Target, a DUF1161 domain-containing protein from Solimonas: MRHILLGTVLATMATPALPAKACEELGAEISAKIEAKGIRGYSLRLVPAAQVGDQTVVGSCESGAMKLVYRRQ

Starting nanobody, numbered sequentially along the chain: QVQLQESGGGLVQAGGSLRLSCAASGSISRILAMGWYRQAPGKQRELLASITSSGSTKYADSVKDRFTISRDNAKNTVYLQINSLKPEDTAVYYCNSYILRGNGDINSYWGQGTQVTVSS

Predicted complex (target, then binder):
């Protein structure tokens, strides 16, 4: 197994545009699962892990630096 | 606000084909994914196909041989090609989209649906 894959992920996060698409695709995926359960009247939000507080976390990306939080409206 | 408008439904004979379209309009920052669902009377809404902003697609096993999802270059319109139609495909077909708003929220939006009726 090559260690380049781990280093490549870290390098991507440390230089030009981070893989924001991965967090956004996670958000769409989790939203689709929520919709499949028939749940309506919610929103999701990407927040830095330090800003989560007592919000409900439904996903994590950017190696844990970003959290996807769920909110009923 | 965001609006989704489906079109392309109608009455078709078994074995036929339709191409459904869904156009998104309004205050859109970024569309993360678009998808197609259907719901027949008395049944649960079923996810058929989805496509992400990067072009990644997913299909329900029940339709992957016959249905194809695609996006145009404008990225605000999604299509569903539905081939080899059977009477059991009769349903209202809904488009949905997951959209990133300027305030950082990701919200789900739905169209009003388009009826597909397959006669034998």
């Amino acid at each position: 197994m090559r260690h380049i894959l781990l280093g490549t992920v870290l390098a991507t996060m440390a230089t030009p545009a981070l893989p924001a698409k991965a967090c956004e695709e996670l958000g769409a995926e989790i939203s689709a699962k929520i919709e499949a359960k028939g749940i309506r009247g919610y929103s999701l939000r990407l927040v830095p892990a330090a800003q989560v507080g007592d919000q409900t976390v439904v996903g994590s990306c950017e190696s844990g630096a970003m959290k996807l939080v769920y909110r009923r409206q | 606000q965001v609006q989704l408008q489906e079109s392309g439904g109608g009455l078709v004979q078994a074995g036929g084909s339709l191409r459904l379209s869904c156009a998104a309009s309004g205050s859109i920052s970024r569309i993360l994914a678009m998808g197609w669902y259907r719901q027949a009377p008395g049944k649960q809404r079923e996810l058929l196909a989805s496509i992400t902003s990067s072009g990644s697609t997913k299909y329900a096993d029940s339709v992957k041989d016959r249905f194809t999802i695609s996006r145009d270059n404008a990225k605000n319109t999604v299509y569903l090609q539905i081939n080899s139609l059977k009477p059991e495909d009769t349903a209202v077909y809904y488009c949905n989209s997951y959209i990133l708003r300027g305030n950082g929220d990701i919200n789900s939006y739905w169209g009003q649906g388009t009826q597909v009726t397959v006669s034998s």

All structures and all gains, losses and ties in binding described here are computed, not measured.

## Trial 1: D105I

The D105I variant is predicted to bind the target far worse than the starting design. In the binder's CDR3, D105 rests against target S43 and forms salt bridges with target R45 and R71. Isoleucine cannot pair with these arginines, but the variant has no reliably modelled pose, so the cause of the decline is uncertain. The starting design is kept.

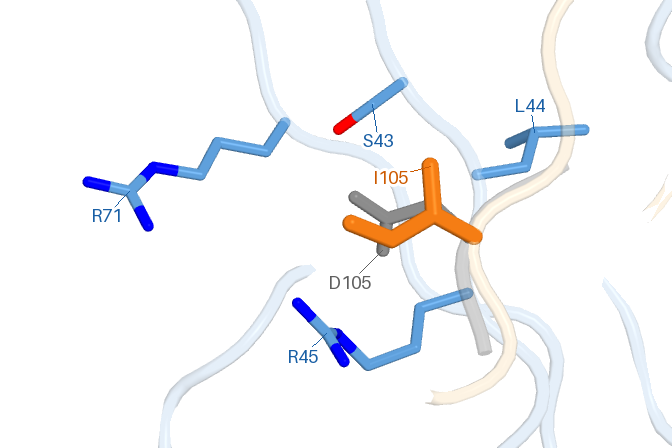
D105I with target S43, L44, R45 and R71, showing the old side chain in gray, the new one in orange and target residues in blue. In every panel, a dashed line is a polar contact in that particular model; the description keeps to bonds found in a majority of the models.

## Trial 2: R30T

After R30T, the modelled interface is plausibly less stable than that of the starting design. R30, in CDR1, forms a salt bridge with target E24, which a short, neutral threonine cannot reproduce. The variant cannot be placed with confidence, leaving open whether the missing bridge or threonine itself is responsible. R30 stays.

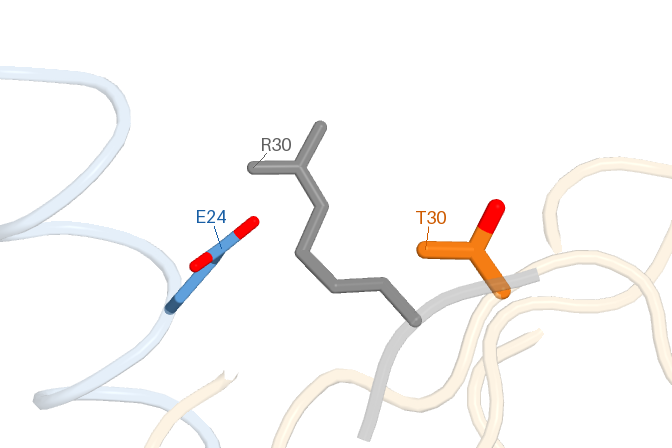
R30T beside target E24.

## Trial 3: N103Q+G104D+D105E+S108K

The predicted effect of N103Q+G104D+D105E+S108K is a large impairment. In the starting CDR3, N103 makes a backbone hydrogen bond with target R45, G104 grazes target L44 to L46, D105 pairs with target R45 and R71, and S108 hydrogen-bonds to target E35. No dependable pose emerges, and the loss cannot be assigned to any one substitution. None is retained.

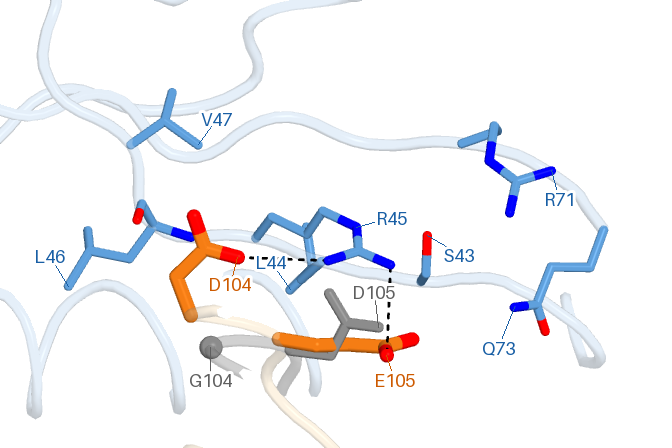
G104D and D105E with target S43 to V47 and R71.

## Trial 4: A33G

The net prediction for A33G is greatly improved binding. This CDR1 position only brushes target A28, before and after, and the contacts change elsewhere. Binder L32 gains packing against target G27, and framework Y37 against target E35 and A36. Meanwhile, binder N103 loses its backbone hydrogen bond with target R45, and D105 its salt bridge with target R71.

Removing the methyl group, or freeing the backbone, may let the binder settle more closely onto the target helix. The A33G variant becomes the best design so far.

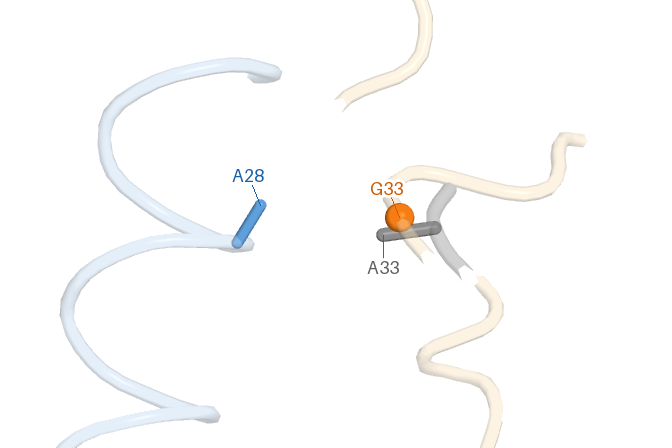
A33G beside target A28.

## Trial 5: D105T

With D105T, binding is expected to stay about level with the best design so far. The CDR3 salt bridge to target R45 gives way to glancing contact with target L44 and R45, and binder Y37 stops packing against target E35. The bridge thus appears dispensable in this background, at least when a small polar residue takes its place. The substitution is not adopted.

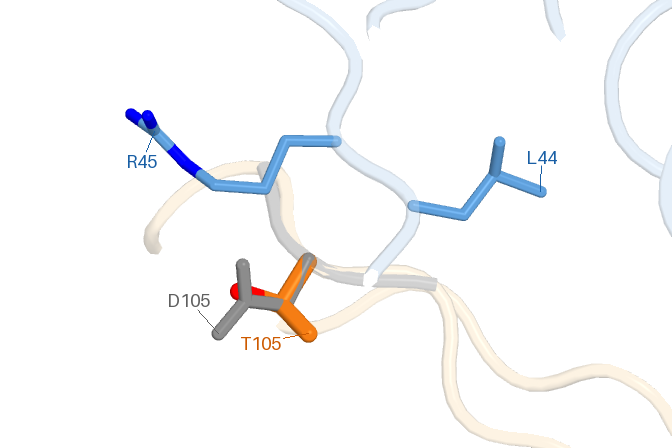
D105T with target L44 and R45.

## Trial 6: D105I with G33 present

The D105I variant, now carrying G33, is predicted to bind worse than the best design so far. I105 lies against target R45 in place of the salt bridge, and binder L100 and I106 gain packing with target L46. These contacts do not explain the decline. Since threonine gives up the same charge without evident cost, a wholly nonpolar side chain may be what suits this site poorly. D105 stays.

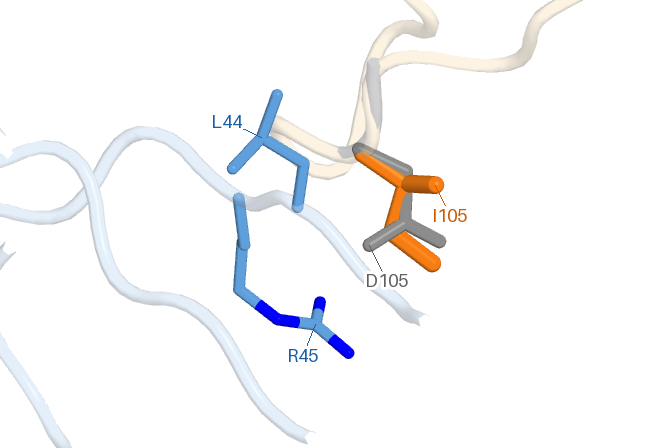
D105I with target L44 and R45.

## Trial 7: N103D

The interface after N103D is modelled as much less stable. In CDR3, N103 only skims target R45, whereas D103 makes a backbone hydrogen bond with it. However, binder G104 loses its main-chain hydrogen bond with target L46, and L32 its packing against target G27. An acid near an arginine looks attractive, but here it may pull the loop out of alignment with the target strand. N103 is kept.

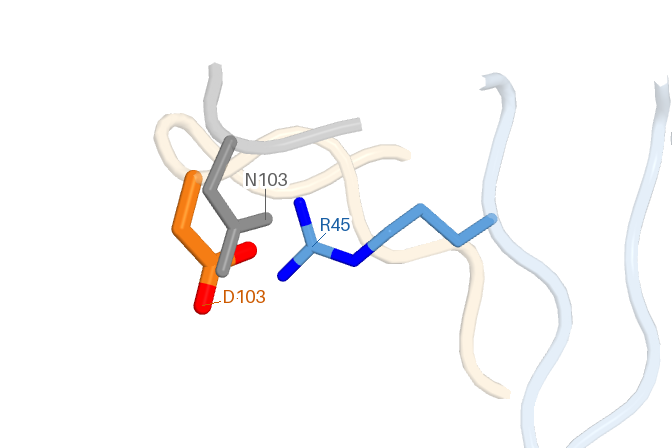
N103D beside target R45.

## Trial 8: S53D+S56E+G104Y+S108R

For S53D+S56E+G104Y+S108R, the computed outcome is a severe impairment. The CDR2 residues S53 and S56 hydrogen-bond to target E24 and E25, respectively, while in CDR3, G104 pairs with the backbone of target L46 and S108 bonds to target E35. The variant yields no trustworthy pose. Placing acids opposite the target's glutamates plausibly causes repulsion, although the bulkier CDR3 residues could also contribute. The set is discarded.

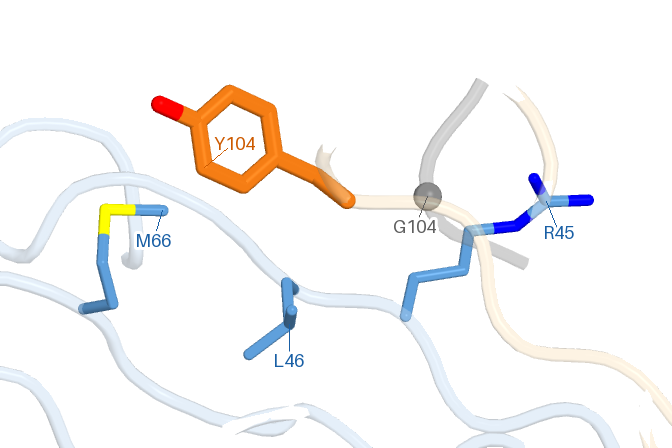
G104Y with target R45, L46 and M66.

## Trial 9: G33E+G104I+D105S+S108P

Overall, G33E+G104I+D105S+S108P gives far poorer predicted binding. Beforehand, binder G33 lies near target A28, G104 and S108 hydrogen-bond to target L46 and E35, and D105 pairs with target R45. The new arrangement is too uncertain to describe. Glutamate may crowd a site where even alanine is less favorable than glycine, and isoleucine and proline may constrain CDR3, but these effects are not separated. Nothing is carried forward.

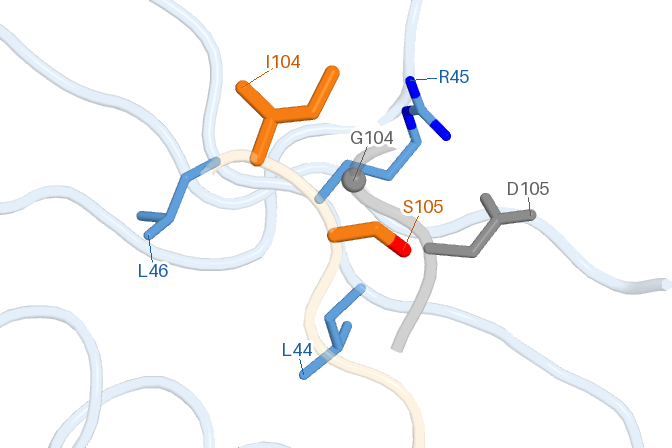
G104I and D105S with target L44, R45 and L46.

## Trial 10: L32F

With L32F, binding is expected to fall sharply relative to the best design so far. In CDR1, L32 fits against target E24, G27 and A28, whereas F32 contacts target E24 and L46. Binder Y37 loses its packing with target E35 and A36, and G104 its backbone bond with target L46.

Contacts gained by binder N103, D105 and I106, with target R45, R71 and L46 respectively, do not compensate. The aromatic ring is probably too large to let the binder sit closely against the helix. L32 is kept.

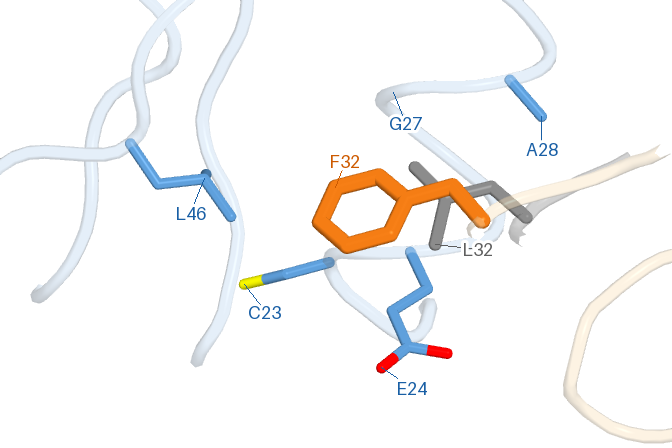
L32F with target E24, G27, A28 and L46.

## Trial 11: G104D

The G104D variant is predicted to bind much more weakly. D104 preserves the main-chain hydrogen bond from CDR3 to target L46, while binder L32 loses its packing against target G27. So modest a change in contacts does not account for the size of the effect. The loop may need glycine's small size or backbone freedom, and G104 stays.

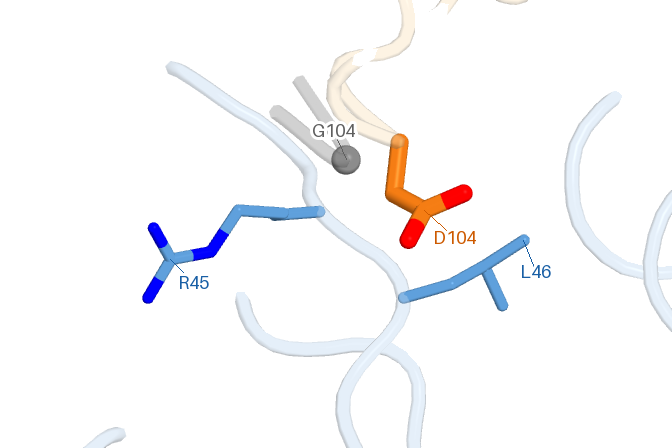
G104D with target R45 and L46.

## Trial 12: S53N+Y98F+G104L+S108L

After S53N+Y98F+G104L+S108L, the computed interface is plausibly less stable. The binder adopts a different pose. In CDR3, Y98 rests on target S31 and A32, whereas F98 meets target G27, L44, L46 and L68. L108 trades the serine's hydrogen bond to target E35 for packing and backbone pairing with target L44.

Binder N53 and L104 lack their predecessors' hydrogen bonds to target E24 and L46. The new hydrophobic contacts apparently do not repay what is lost, and the set is dropped.

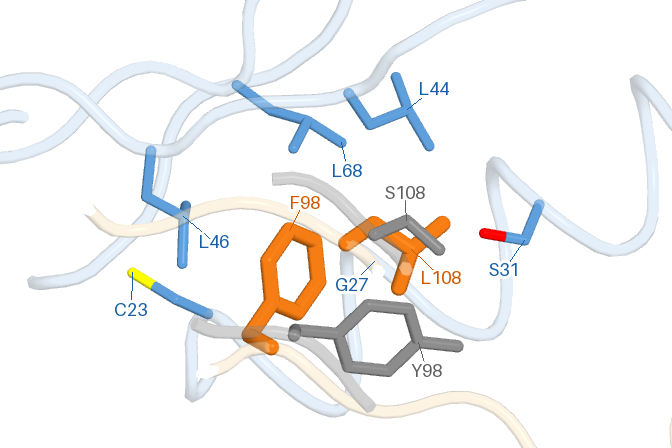
Y98F and S108L with target G27, S31, L44, L46 and L68, the old binder superimposed on the new pose.

## Trial 13: L32N+S53H+I106S+S108N

A large impairment is predicted for L32N+S53H+I106S+S108N. The pose shifts, with binder N32 packing only against target E24 and H53 making no lasting contact. S106 keeps the backbone pairing with target L44 but replaces isoleucine's packing with a hydrogen bond to that backbone. N108 bonds to target S31 and Y42 instead of E35, which it still touches.

Binder L100 gains contact with target L46, while Y98 loses target A32. Exchanging aliphatic packing for polar groups may be costly, though no substitution is isolated. None is kept.

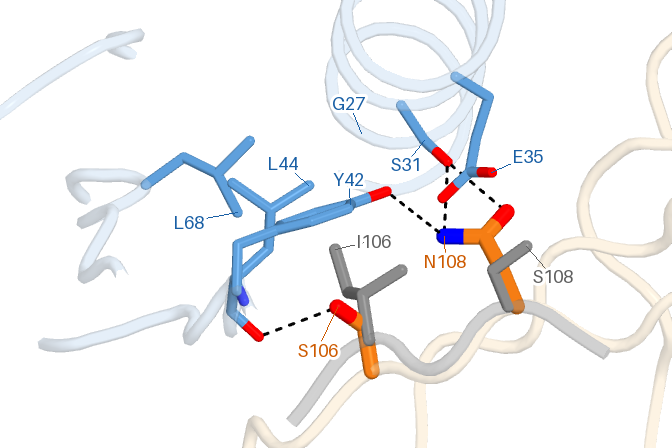
I106S and S108N with target S31, E35, Y42 and L44.

## Trial 14: R30Q+L32I+G104R+S108L

The net prediction for R30Q+L32I+G104R+S108L is poorer binding. In CDR1, Q30 gives up the salt bridge to target E24, and I32 touches E24 without reaching target G27 or A28. In CDR3, R104 loses the backbone bond to target L46 and merely grazes target P48, while L108 leaves target E35 to pair with target L44.

The binder's own framework R45 gains a salt bridge to target E35, but Y37 and Y98 lose packing against target A36 and A32. As in trial 12, replacing G104 and S108 together accompanies an altered, seemingly less favorable strand pairing. The set is not adopted.

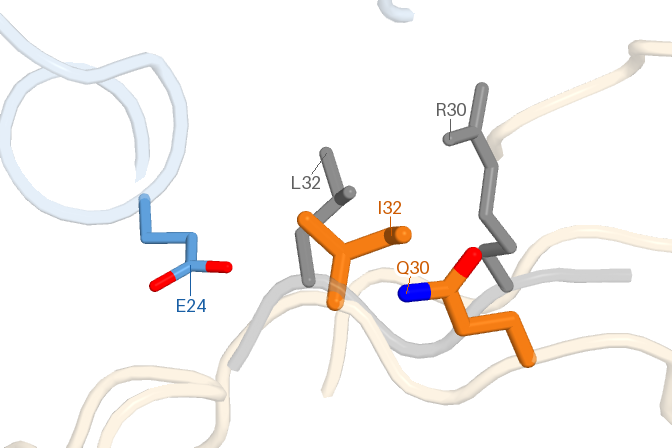
R30Q and L32I with target E24, the old binder superimposed on the new pose.

## Trial 15: L32G+T52V+Y98S+N103Q

With L32G+T52V+Y98S+N103Q, binding is expected to remain roughly level with the best design so far. Binder G32 only skims the helix, V52 keeps packing against target E25 without threonine's hydrogen bond, and S98 touches target A28 instead of S31 and A32. Q103 stays marginal to target R45, and S108 loses its bond to target E35.

New packing by binder L100 against target E24 and L46, and by I106 against target G27, suggests that CDR3 fills the vacated space and offsets the losses. The best design so far is unchanged.

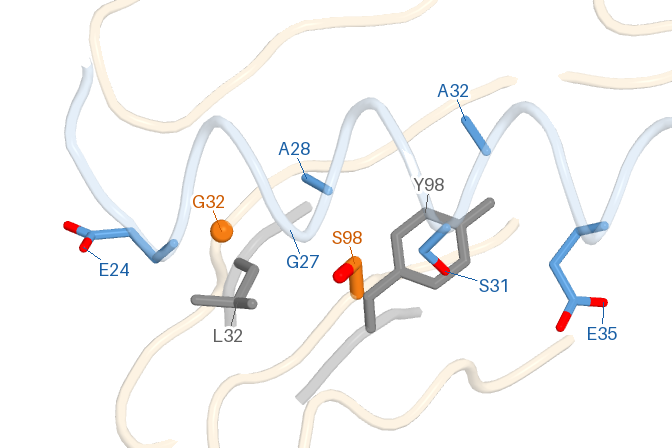
L32G and Y98S with target E24, G27, A28, S31 and A32.

## Trial 16: L32I+S54K+Y98I+D105K

The L32I+S54K+Y98I+D105K variant is predicted to bind the target better. Binder I32 preserves the packing against target E24, G27 and A28, and I98 keeps contact with target S31 but not A32. In CDR2, K54 lies against target E25 in place of a hydrogen bond, and in CDR3, K105 lies against target R45 in place of a salt bridge. Binder L100 and I106 both gain packing with target L46.

Better coverage of that leucine and added positive charge near the acidic helix may help, but no single substitution can be credited. All four are carried forward in the new best design so far.

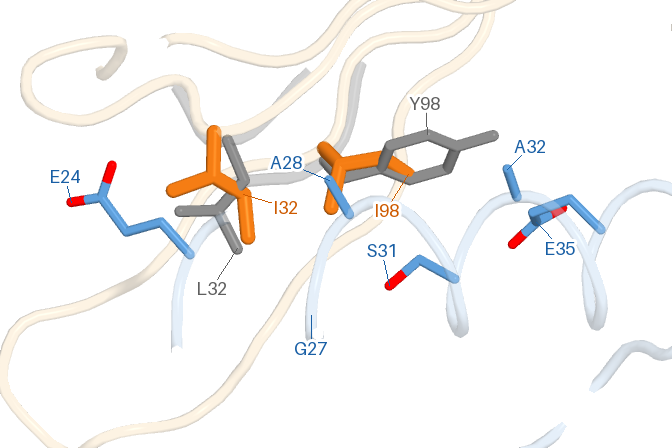
L32I and Y98I with target E24, G27, A28, S31 and A32.

## Trial 17: I106L

The modelled interface after I106L is plausibly as stable as before. This CDR3 residue keeps its backbone bond and packing with target L44, while exchanging contact with target L46 for G27 and L68. Binder S108 loses its packing against target E35. The hydrophobic patch seems to accept either isomer, and I106 is retained.

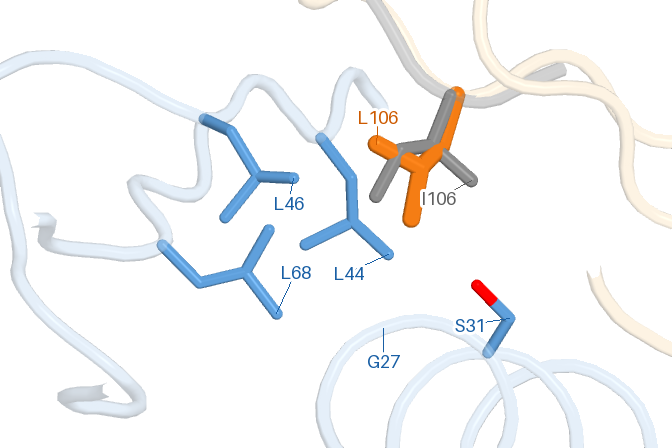
I106L with target G27, L44, L46 and L68.

## Trial 18: R30G

The predicted effect of R30G is essentially neutral. Glycine removes the CDR1 salt bridge with target E24 and makes no persistent contact, while the binder's framework R45 gains a hydrogen bond to the backbone of target E35. The bridge appears unnecessary here, so the earlier cost of R30T may reflect threonine itself or the different background. R30 is kept.

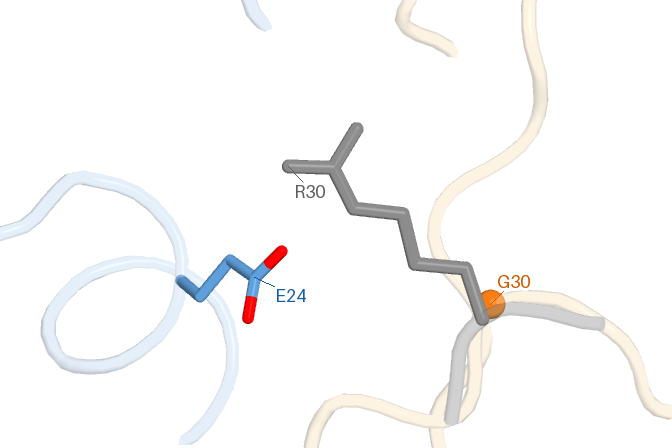
R30G beside target E24.

## The resulting design and what the predictions favor

The best design overall is A33G+L32I+S54K+Y98I+D105K, from trial 16. Its interface is confidently modelled, and it is predicted to bind far better than the starting nanobody.

Final sequence: QVQLQESGGGLVQAGGSLRLSCAASGSISRIIGMGWYRQAPGKQRELLASITSKGSTKYADSVKDRFTISRDNAKNTVYLQINSLKPEDTAVYYCNSIILRGNGKINSYWGQGTQVTVSS

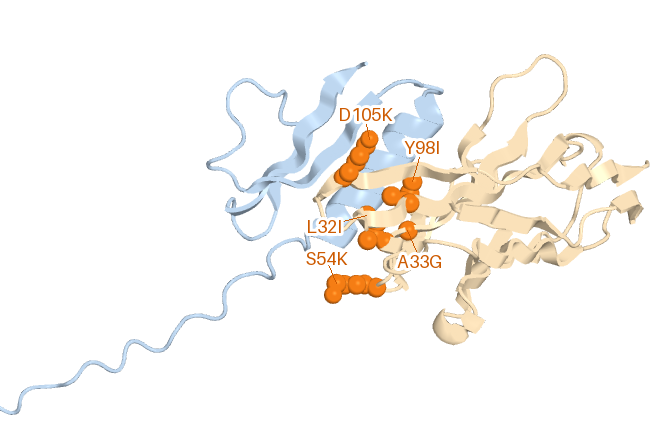
The whole final complex, with the target in pale blue, the binder in pale orange and side chains that differ from the start as orange spheres.

The predictions favor a binder that sits closely on the target helix from E24 to A36 while pairing CDR3 with the target strand from L44 to L46. Against the helix, they favor glycine at binder position 33, the only gain traced to a single substitution, and leucine or isoleucine at 32. Binder I98 touches target S31, and framework Y37 and L47 cover target A36.

The helix's glutamates are met by hydrogen-bond donors and basic side chains. Binder R30 and S53 engage target E24, T52 and K54 meet target E25, K58 pairs with target E29, and S108 and W110 bond to target E35.

Along the strand, the predictions favor glycine at binder position 104 and isoleucine or leucine at 106, whose backbones pair with target L46 and L44. Binder L100 adds hydrophobic cover over L46. Position 105 accommodates aspartate, threonine or, in combination, lysine, and neither its salt bridge nor that of R30 appears essential in the improved designs.

The predictions disfavor phenylalanine at binder position 32, aspartate at 103 or 104, isoleucine at 105 and, in the starting design, threonine at 30. Acids at 53 and 56 and replacements of S108 also accompany weaker predicted binding, although these occur only in combinations. Added contacts tend not to help when they come at the expense of the close helix packing and the strand pairing.